# Changes to a nanobody directed at a Ferrimonas nickel transport protein

The target was a nickel transport protein from Ferrimonas: MITLKRFTVLASLALFSASALAHFPIMECWQSNDKVQCQAGWTDGGPAQNYPVTLYDYDDNQLAEQMTDAKSMVQFDKPDSDYYLLYDPSHETTIEVDGADVMLR

The starting nanobody, numbered sequentially along its chain, was: QVQLQESGGGLVQAGGSLRLSCAGSGRTDDIYFMAWFRQAPGKEREFVSSILWLSRRTVYRDSVKGRFTIARDNAANAVYLQMNSLKPEDTAVYYCAAQLVGEVDLYWGQGTQVTVSS

The predicted pose of the binder on its target:
């Protein structure tokens, strides 16, 4: 059966070269008054809506969690302690923003 | 509104270098990030590199890492893309893009042609 051998070759090629078309998560955070605001996104320009962003202290206690809104944004009350934010929408690349690097806007 | 203007494209031999610039005007105080994309004839537009405006954190597509550098020009509301070790496969129209804080769409420049000959 000569024809069956051709099928297996075709199926292997198409697959999973992983369209690594630079669809990386990004997030920037800034302070405005007594709030910390973040905007999430993707490097291809797509919106990042309804993803969790989590606020931690330096003992790794979760202080708060908010979902990004229709504008890919999230807001927290600025804690009195040192803090960091995590954003992990793909479960492949985690974005961490240290509170020490959050600038006034 | 933000208006973006690319410059610095041209013809260069393989192994050569070019620097692209993108100047922004208008609501540049509200920039969230700027990025470079490229599109070769008959292909889809693809991401090249981005820079977050405040932190200056950068992302690169794998195929340009170590060869291309994106940076913010402090003296202007501009970014540049330094392209070194250019290859024929880097031939494309390069587009600058920006996203503003609180917006979900990108603003686009008109593009600049980069041609790398062997």
């Amino acid at each position: 059966m000569i024809t069956l051998k051709r099928f297996t070759v075709l199926a292997s090629l198409a697959l999973f070269s992983a369209s690594a078309l630079a669809h990386f998560p990004i997030m920037e955070c800034w302070q405005s008054n007594d709030k910390v605001q973040c905007q999430a996104g993707w490097t291809d320009g797509g919106p990042a809506q309804n993803y969790p962003v989590t606020l931690y202290d330096y003992d790794d206690n979760q202080l708060a969690e908010q979902m990004t809104d229709a504008k890919s944004m999230v807001q927290f009350d600025k804690p009195d302690s040192d803090y960091y934010l995590l954003y992990d929408p793909s479960h492949e690349t985690t974005i961490e923003v240290d509170g020490a690097d959050v600038m006034l806007r | 509104q933000v208006q973006l203007q690319e410059s610095g494209g041209g013809l260069v031999q393989a192994g050569g270098s070019l620097r692209l610039s993108c100047a922004g005007s208008g609501r540049t105080d509200d920039i969230y990030f700027m990025a470079w994309f490229r599109q070769a004839p008959g292909k889809e537009r693809e991401f090249v590199s981005s820079i977050l405006w405040l932190s200056r954190r950068t992302v690169y597509r794998d195929s340009v890492k170590g060869r291309f550098t994106i940076a913010r020009d402090n003296a202007a509301n501009a970014v540049y893309l330094q392209m070194n070790s250019l290859k024929p496969e880097d031939t494309a129209v390069y587009y600058c893009a920006a996203q503003l804080v609180g917006e979900v769409d990108l603003y686009w420049g008109q593009g600049t042609q980069v041609t790398v000959s062997s």

All structures and effects on binding described here were computed rather than measured.

(1) The first candidate carried Y32L in CDR1, where the tyrosine had rested against target I26, E28 and Q39 and hydrogen-bonded to the Q39 backbone. Predicted binding was improved, and this candidate became the template, the design on which further changes were made. Leucine kept only the packing against E28 and Q39, while binder L106 gained contact with target D44. The tyrosine's hydrogen bond was apparently dispensable, although the contacts did not clearly explain the gain.

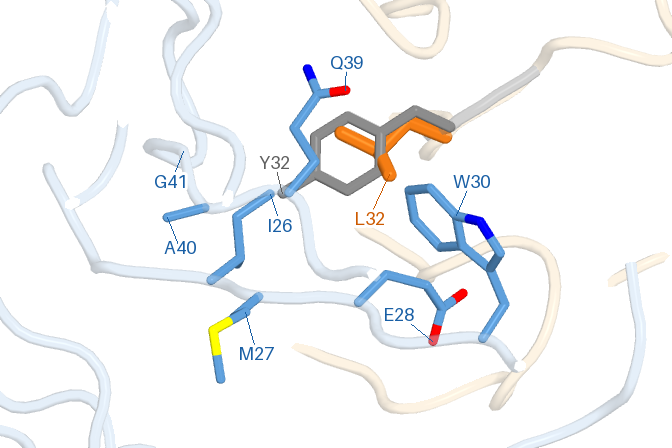
Y32L beside target I26, E28 and Q39, with the old side chain in gray, the new one in orange and target residues in blue. Each close-up shows one of several predicted models, with close polar atoms joined by dashes; the text follows the consensus of the predictions, so the two can differ.

(2) L106M replaced a CDR3 leucine that lay against target D44 and G45. Predicted binding was essentially unchanged, and the template was kept. Methionine touched G45 alone, suggesting that a flexible hydrophobic side chain of similar size could stand in for leucine even without the D44 contact.

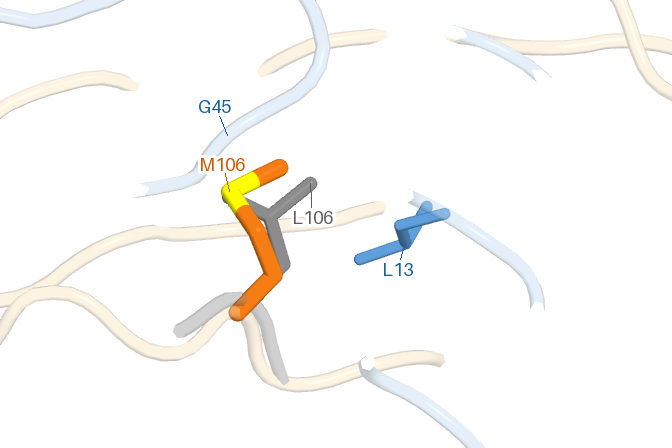
L106M near target L13 and G45, with the old binder laid onto the new pose.

(3) D30E/L54E altered a CDR1 aspartate that grazed target R105 and a CDR2 leucine that contacted target E28, W30 and R105, its backbone hydrogen-bonded to E28. The candidate ranked lower and was set aside. Binder E30 made no lasting contact, while E54 held on to E28 and formed a salt bridge with R105 but left W30. Hydrogen bonds from binder W53 to target E28 and from binder R57 to target E96 also disappeared, as did the contact of L106 with target D44. The charge pair may have been a poor exchange for hydrophobic packing, though the two changes were not separated.

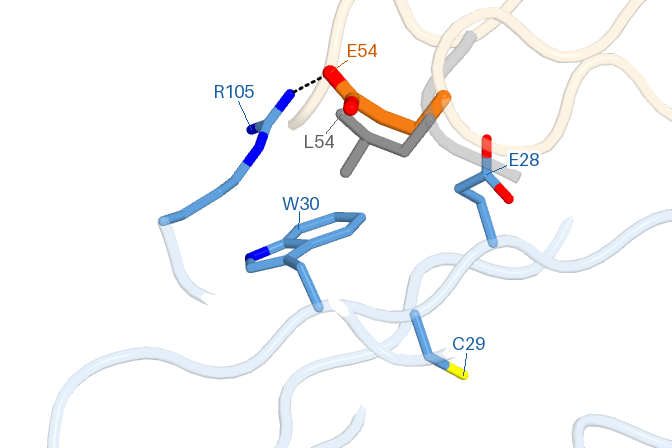
L54E with target E28, W30 and R105.

(4) In L32F/L52I, the CDR1 leucine had touched target E28 and Q39, and the CDR2 leucine target I26 and E28. The predicted effect was strongly negative. F32 spread additionally onto target I26, A40 and G41, and I52 kept its predecessor's partners, but binder W53 and L54 lost their backbone hydrogen bonds to E28, and L54 parted from target W30. Either the larger ring or the branching of isoleucine close to the backbone may have displaced CDR2.

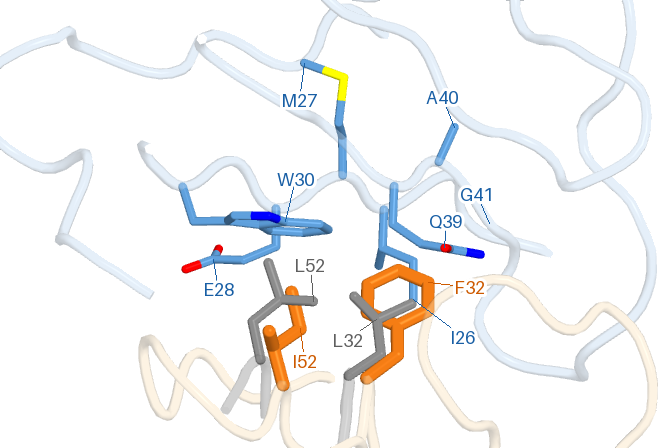
L32F/L52I among target I26, E28, W30 and Q39.

(5) L54V/L106M changed the leucine lying against target E28, W30 and R105 together with the one against target D44 and G45. Predicted binding was greatly reduced. V54 retained E28 but exchanged W30 and R105 for target M103, M106 touched only G45, and binder W53 and R57 lost their hydrogen bonds to the target. Since L106M alone had been neutral, L54V was the likelier cause, valine perhaps being too short to reach the tryptophan.

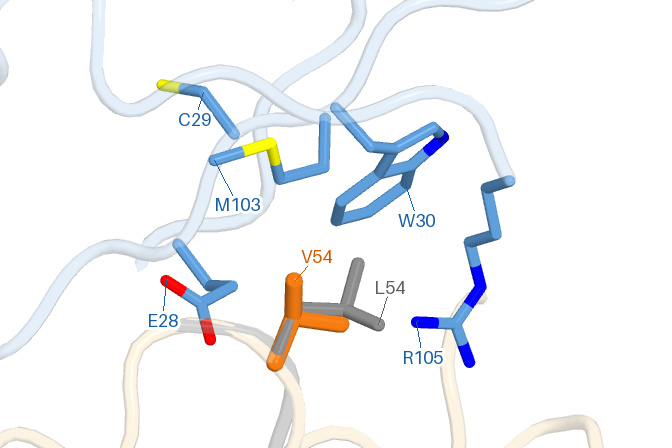
L54V with target E28, W30, M103 and R105.

(6) The next candidate was F33A/V104P. In CDR1, F33 had contacted target I26; in CDR3, V104 had lain against target G46, P47 and K71 and shared a main-chain hydrogen bond with G46. The pair ranked far lower. A33 had no stable partner, and P104 kept only P47. Binder L52, V59 and L106 lost target I26, F24 and D44, respectively, although binder L32 gained target W30 and the L100 backbone bonded to target Q39. Removal of the aromatic ring and proline's lack of an amide hydrogen could each have contributed.

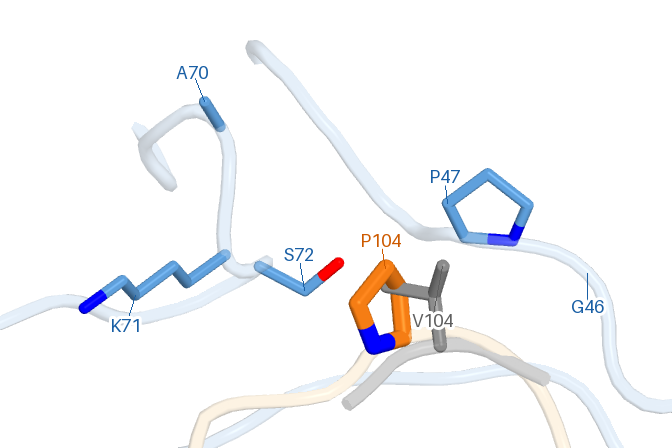
V104P beside target G46, P47 and K71.

(7) V101F enlarged a CDR3 valine that sat against target W30. This change was predicted to impair binding. Phenylalanine reached target R105 as well as W30, but binder W53 lost its backbone bond to target E28, and V104 lost contact with target K71. The ring was probably accommodated at the expense of the fit elsewhere.

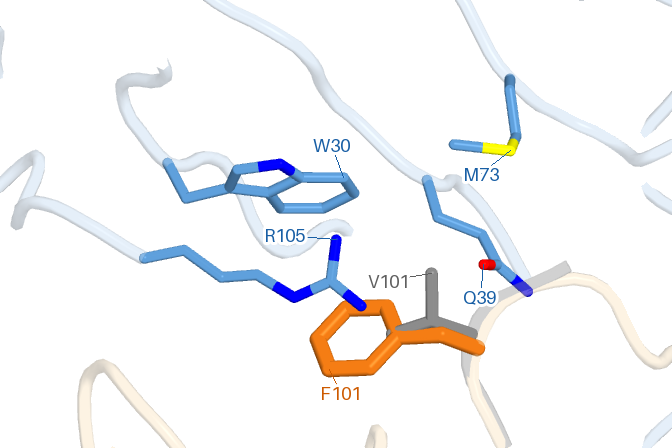
V101F with target W30, Q39 and R105.

(8) V104P/L106T replaced two CDR3 residues that had together covered target D44 through P47, with V104 also touching target K71. Predicted binding fell sharply. The nanobody could not be placed reliably on the target, so no new contacts could be assigned. Loss of the backbone hydrogen-bond donor at binder position 104, combined with a smaller, more polar residue at 106, was one possible explanation.

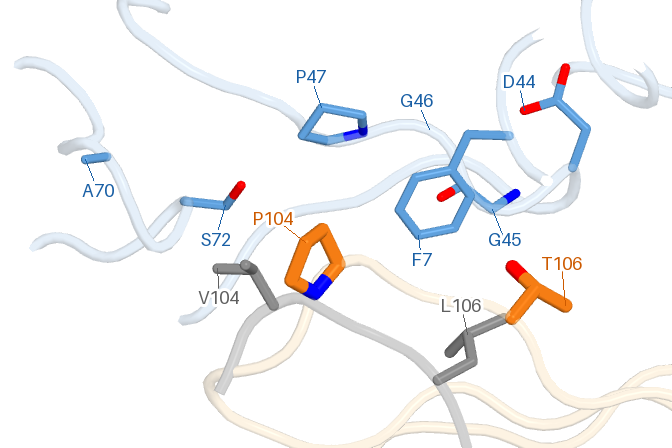
V104P/L106T near target D44, G45, G46 and P47.

(9) G102S/E103D altered adjacent CDR3 residues whose backbones both hydrogen-bonded to target Q39. The predicted effect was negative. Both bonds persisted, so the contacts did not account for the result. Glycine permits backbone angles that serine disfavors, and aspartate holds its charge closer to the chain than glutamate, either of which might have mattered in this loop.

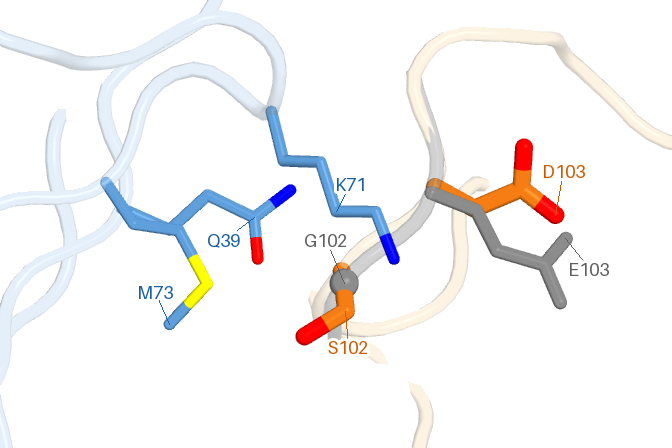
G102S/E103D with target Q39, K71 and M73.

(10) L54W/S55K changed two CDR2 residues whose backbones bonded to target E28. The serine had made a further hydrogen bond to E28, and the leucine had nestled against target E28, W30 and R105. The candidate ranked far below the template, and its binding geometry was uncertain. Although lysine might seem a natural partner for glutamate, two bulky side chains may have left the loop unable to close around E28.

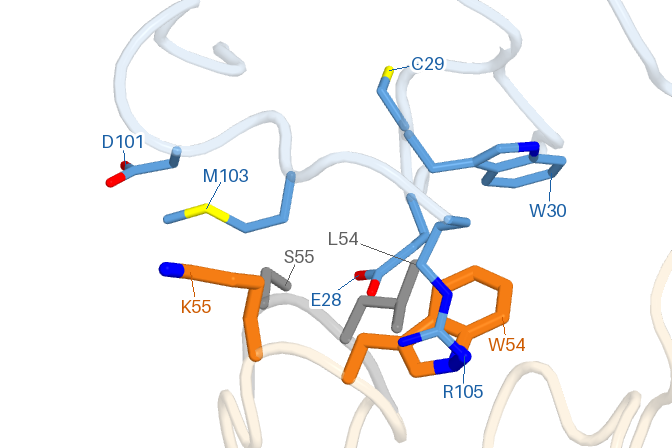
L54W/S55K near target E28, W30 and R105.

(11) F33A/V101F removed the ring that touched target I26 and put a ring in place of the valine beside target W30. Predicted binding was severely reduced, and no dependable arrangement of the complex emerged. The decline exceeded that of V101F alone, suggesting that truncating binder position 33 carried a cost of its own, at least in this combination.

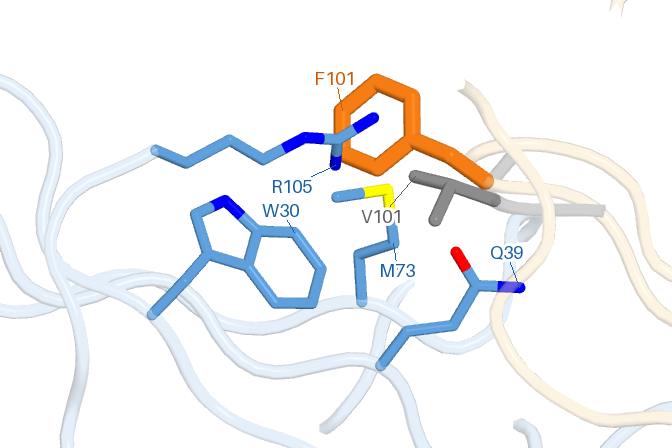
V101F beside target W30, Q39, M73 and R105.

(12) L54V/L106V shortened two leucines, the first in contact with target E28, W30 and R105 and the second with target D44 and G45. The predicted effect was large and negative. V54 kept only its interactions with E28, V106 touched only G45, and binder W53 no longer bonded to E28. As in the other candidate with V54, loss of packing against W30 and R105 offered a plausible reason, though a contribution from L106V could not be excluded.

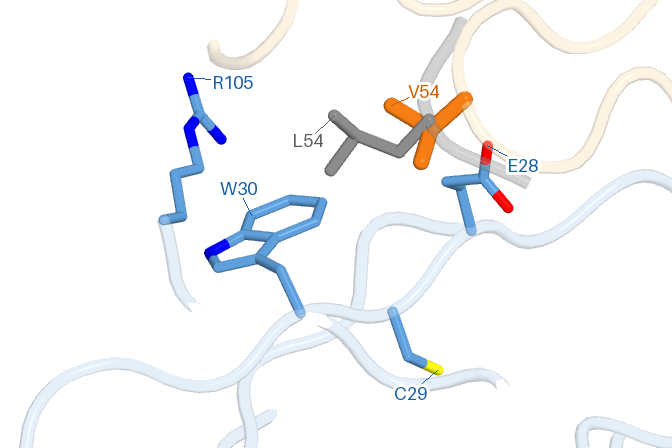
L54V with target E28, C29, W30 and R105.

(13) S55K/V101D placed charges at the serine that hydrogen-bonded to target E28 and at the valine that contacted target W30. The pair was predicted to impair binding greatly, and the modelled complex was too uncertain for contacts to be read. Lysine probably could not reproduce the short hydrogen bond of serine, and aspartate would be expected to suit an aromatic surface poorly, but neither change was examined alone.

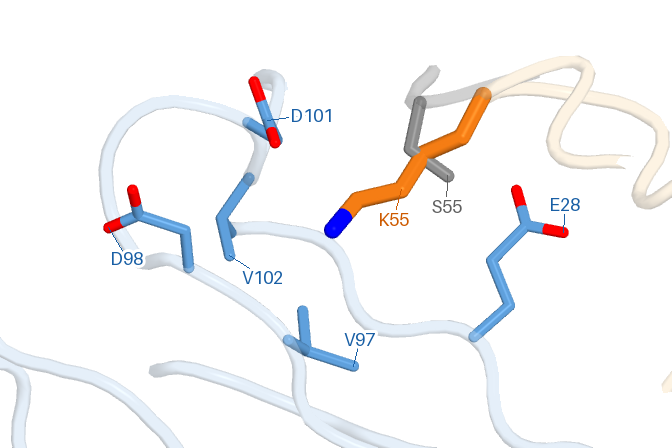
S55K near target E28, D98 and D101.

(14) L106P substituted proline for the CDR3 leucine next to target D44 and G45. This candidate ranked much lower. P106 made no persistent contact with the target, and a new contact between binder L52 and target M27 did not compensate. Given that methionine had been tolerated, proline may have lacked the necessary reach or distorted the backbone at the end of the loop.

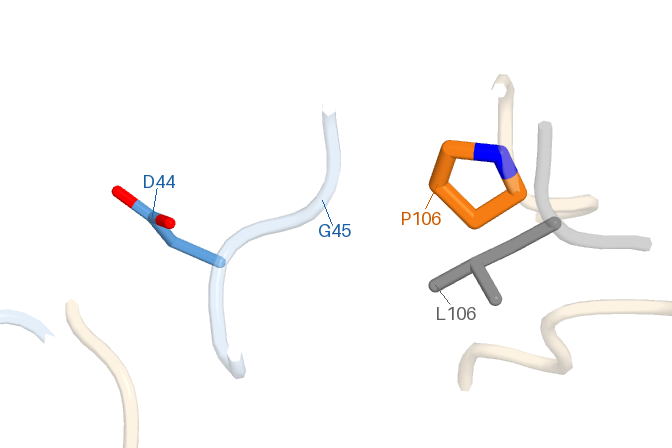
L106P beside target D44 and G45.

(15) I31D/L106V changed a CDR1 isoleucine that only brushed target R105, along with the leucine on target D44 and G45. Predicted binding was greatly reduced. With no trustworthy placement of the nanobody, there was no evidence that aspartate paired with R105. Either the added charge or the shorter side chain at binder position 106 could have been responsible.

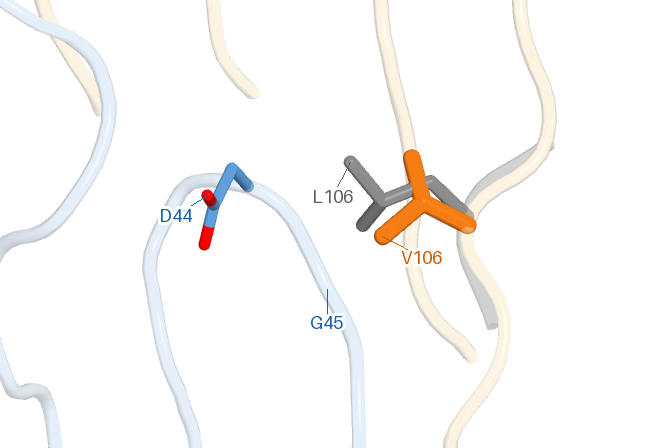
L106V with target D44 and G45.

(16) V104I/D105P was made on a template that still carried only Y32L. The valine had contacted target G46, P47 and K71, whereas the neighboring aspartate had no regular target partner. Predicted binding was improved, and both changes entered the template. I104 kept P47 and K71 but lost the packing and main-chain bond with G46, P105 made no steady contact, and binder L106 lost target D44. These contacts did not explain the gain; isoleucine may have offered more hydrophobic surface, or proline may have stiffened CDR3 in a suitable shape.

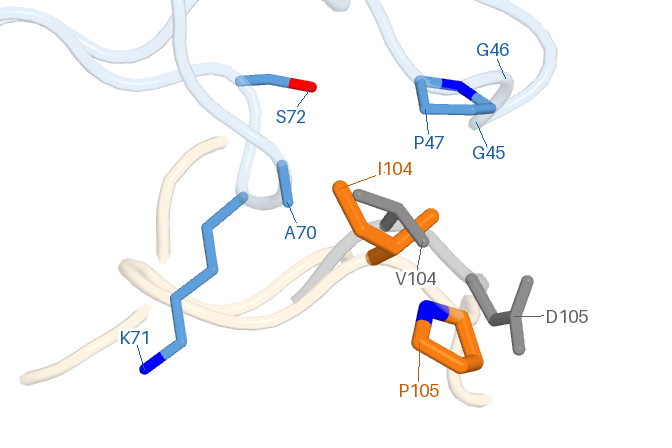
V104I/D105P near target G46, P47 and K71.

(17) L32F/F33R changed adjacent CDR1 residues, of which the leucine had touched target E28 and Q39 and the phenylalanine target I26. The candidate ranked higher and became the template. F32 added I26 to the leucine's contacts, while R33 lay against target I26 and T43 and hydrogen-bonded to the backbone of target W42 and T43. Binder I104 gained target G46, whereas binder F47 and L106 lost target F24 and G45, and binder D29 lost a backbone bond to target R105. Arginine may have suited the site by packing with its stem while donating hydrogen bonds from its tip, but its effect was not separated from that of L32F.

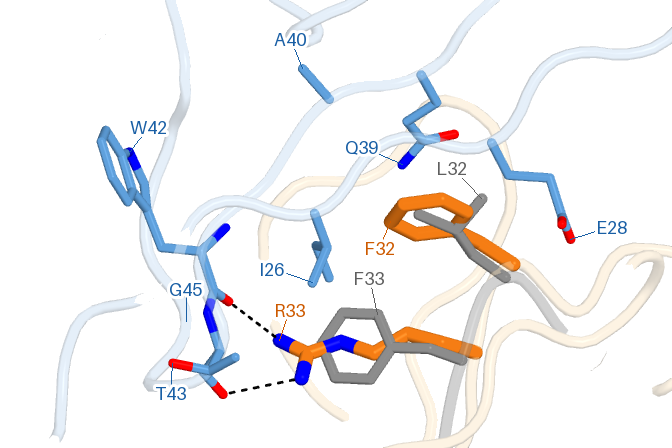
L32F/F33R among target I26, E28, Q39, W42 and T43.

(18) I31L/V59E replaced the isoleucine in marginal contact with target R105 and a CDR2 valine that rested on target F24 and T43. Predicted binding was about the same, so the template was retained. The L31 backbone bonded to R105, E59 kept T43 but lost F24, and binder F47 gained target D44. These gains and losses may have cancelled, or each may have mattered little.

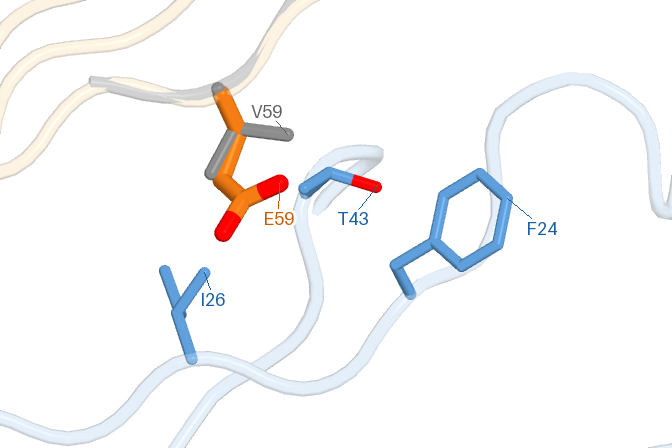
V59E with target F24, I26 and T43.

The best design overall was candidate 17, which differed from the starting nanobody by Y32F/F33R/V104I/D105P. It ranked far higher than the start in predicted binding, and its interface was modelled with confidence.

Its sequence was: QVQLQESGGGLVQAGGSLRLSCAGSGRTDDIFRMAWFRQAPGKEREFVSSILWLSRRTVYRDSVKGRFTIARDNAANAVYLQMNSLKPEDTAVYYCAAQLVGEIPLYWGQGTQVTVSS

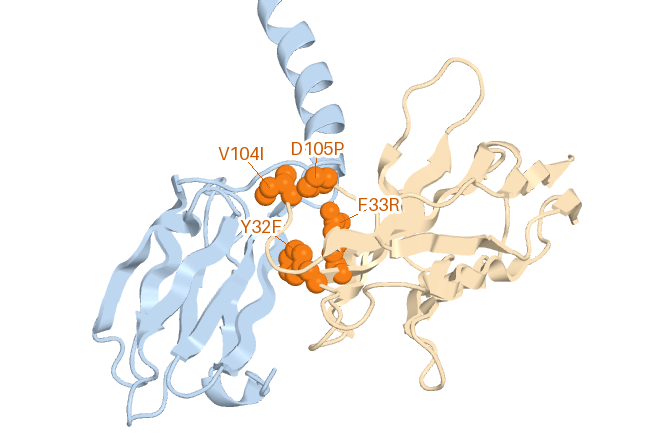
The final complex, with the target in pale blue, the binder in pale orange and side chains that differ from the start as orange spheres.

Taken together, the predictions favored a binder whose CDR2 surrounded target E28, with hydrogen bonds from the backbones of W53, L54 and S55 and from the small serine side chain. They also favored medium-sized aliphatic residues, L54 and V101, against target W30. In CDR1, the preferred combination was an aromatic F32 over target I26, E28 and Q39 with a long hydrogen-bond donor, R33, reaching the backbone of target W42 and T43. In CDR3, the backbones of L100 and G102 engaged target Q39, and the hydrophobic I104, paired with P105, covered target G46, P47 and K71. Binder L52, R57 and V59 and the framework residues F37 and F47 completed the interface.

The predictions disfavored phenylalanine at binder position 101 and proline at 106, each tested alone. On the less direct evidence of paired changes, they also argued against a shorter, charged or much larger residue at 54, lysine at 55, alanine at 33, proline at 104 and aspartate at 31 or 101. Added contacts were not sufficient in themselves: every candidate seen to lose the backbone bond from binder W53 to target E28 ranked lower, whatever it gained elsewhere.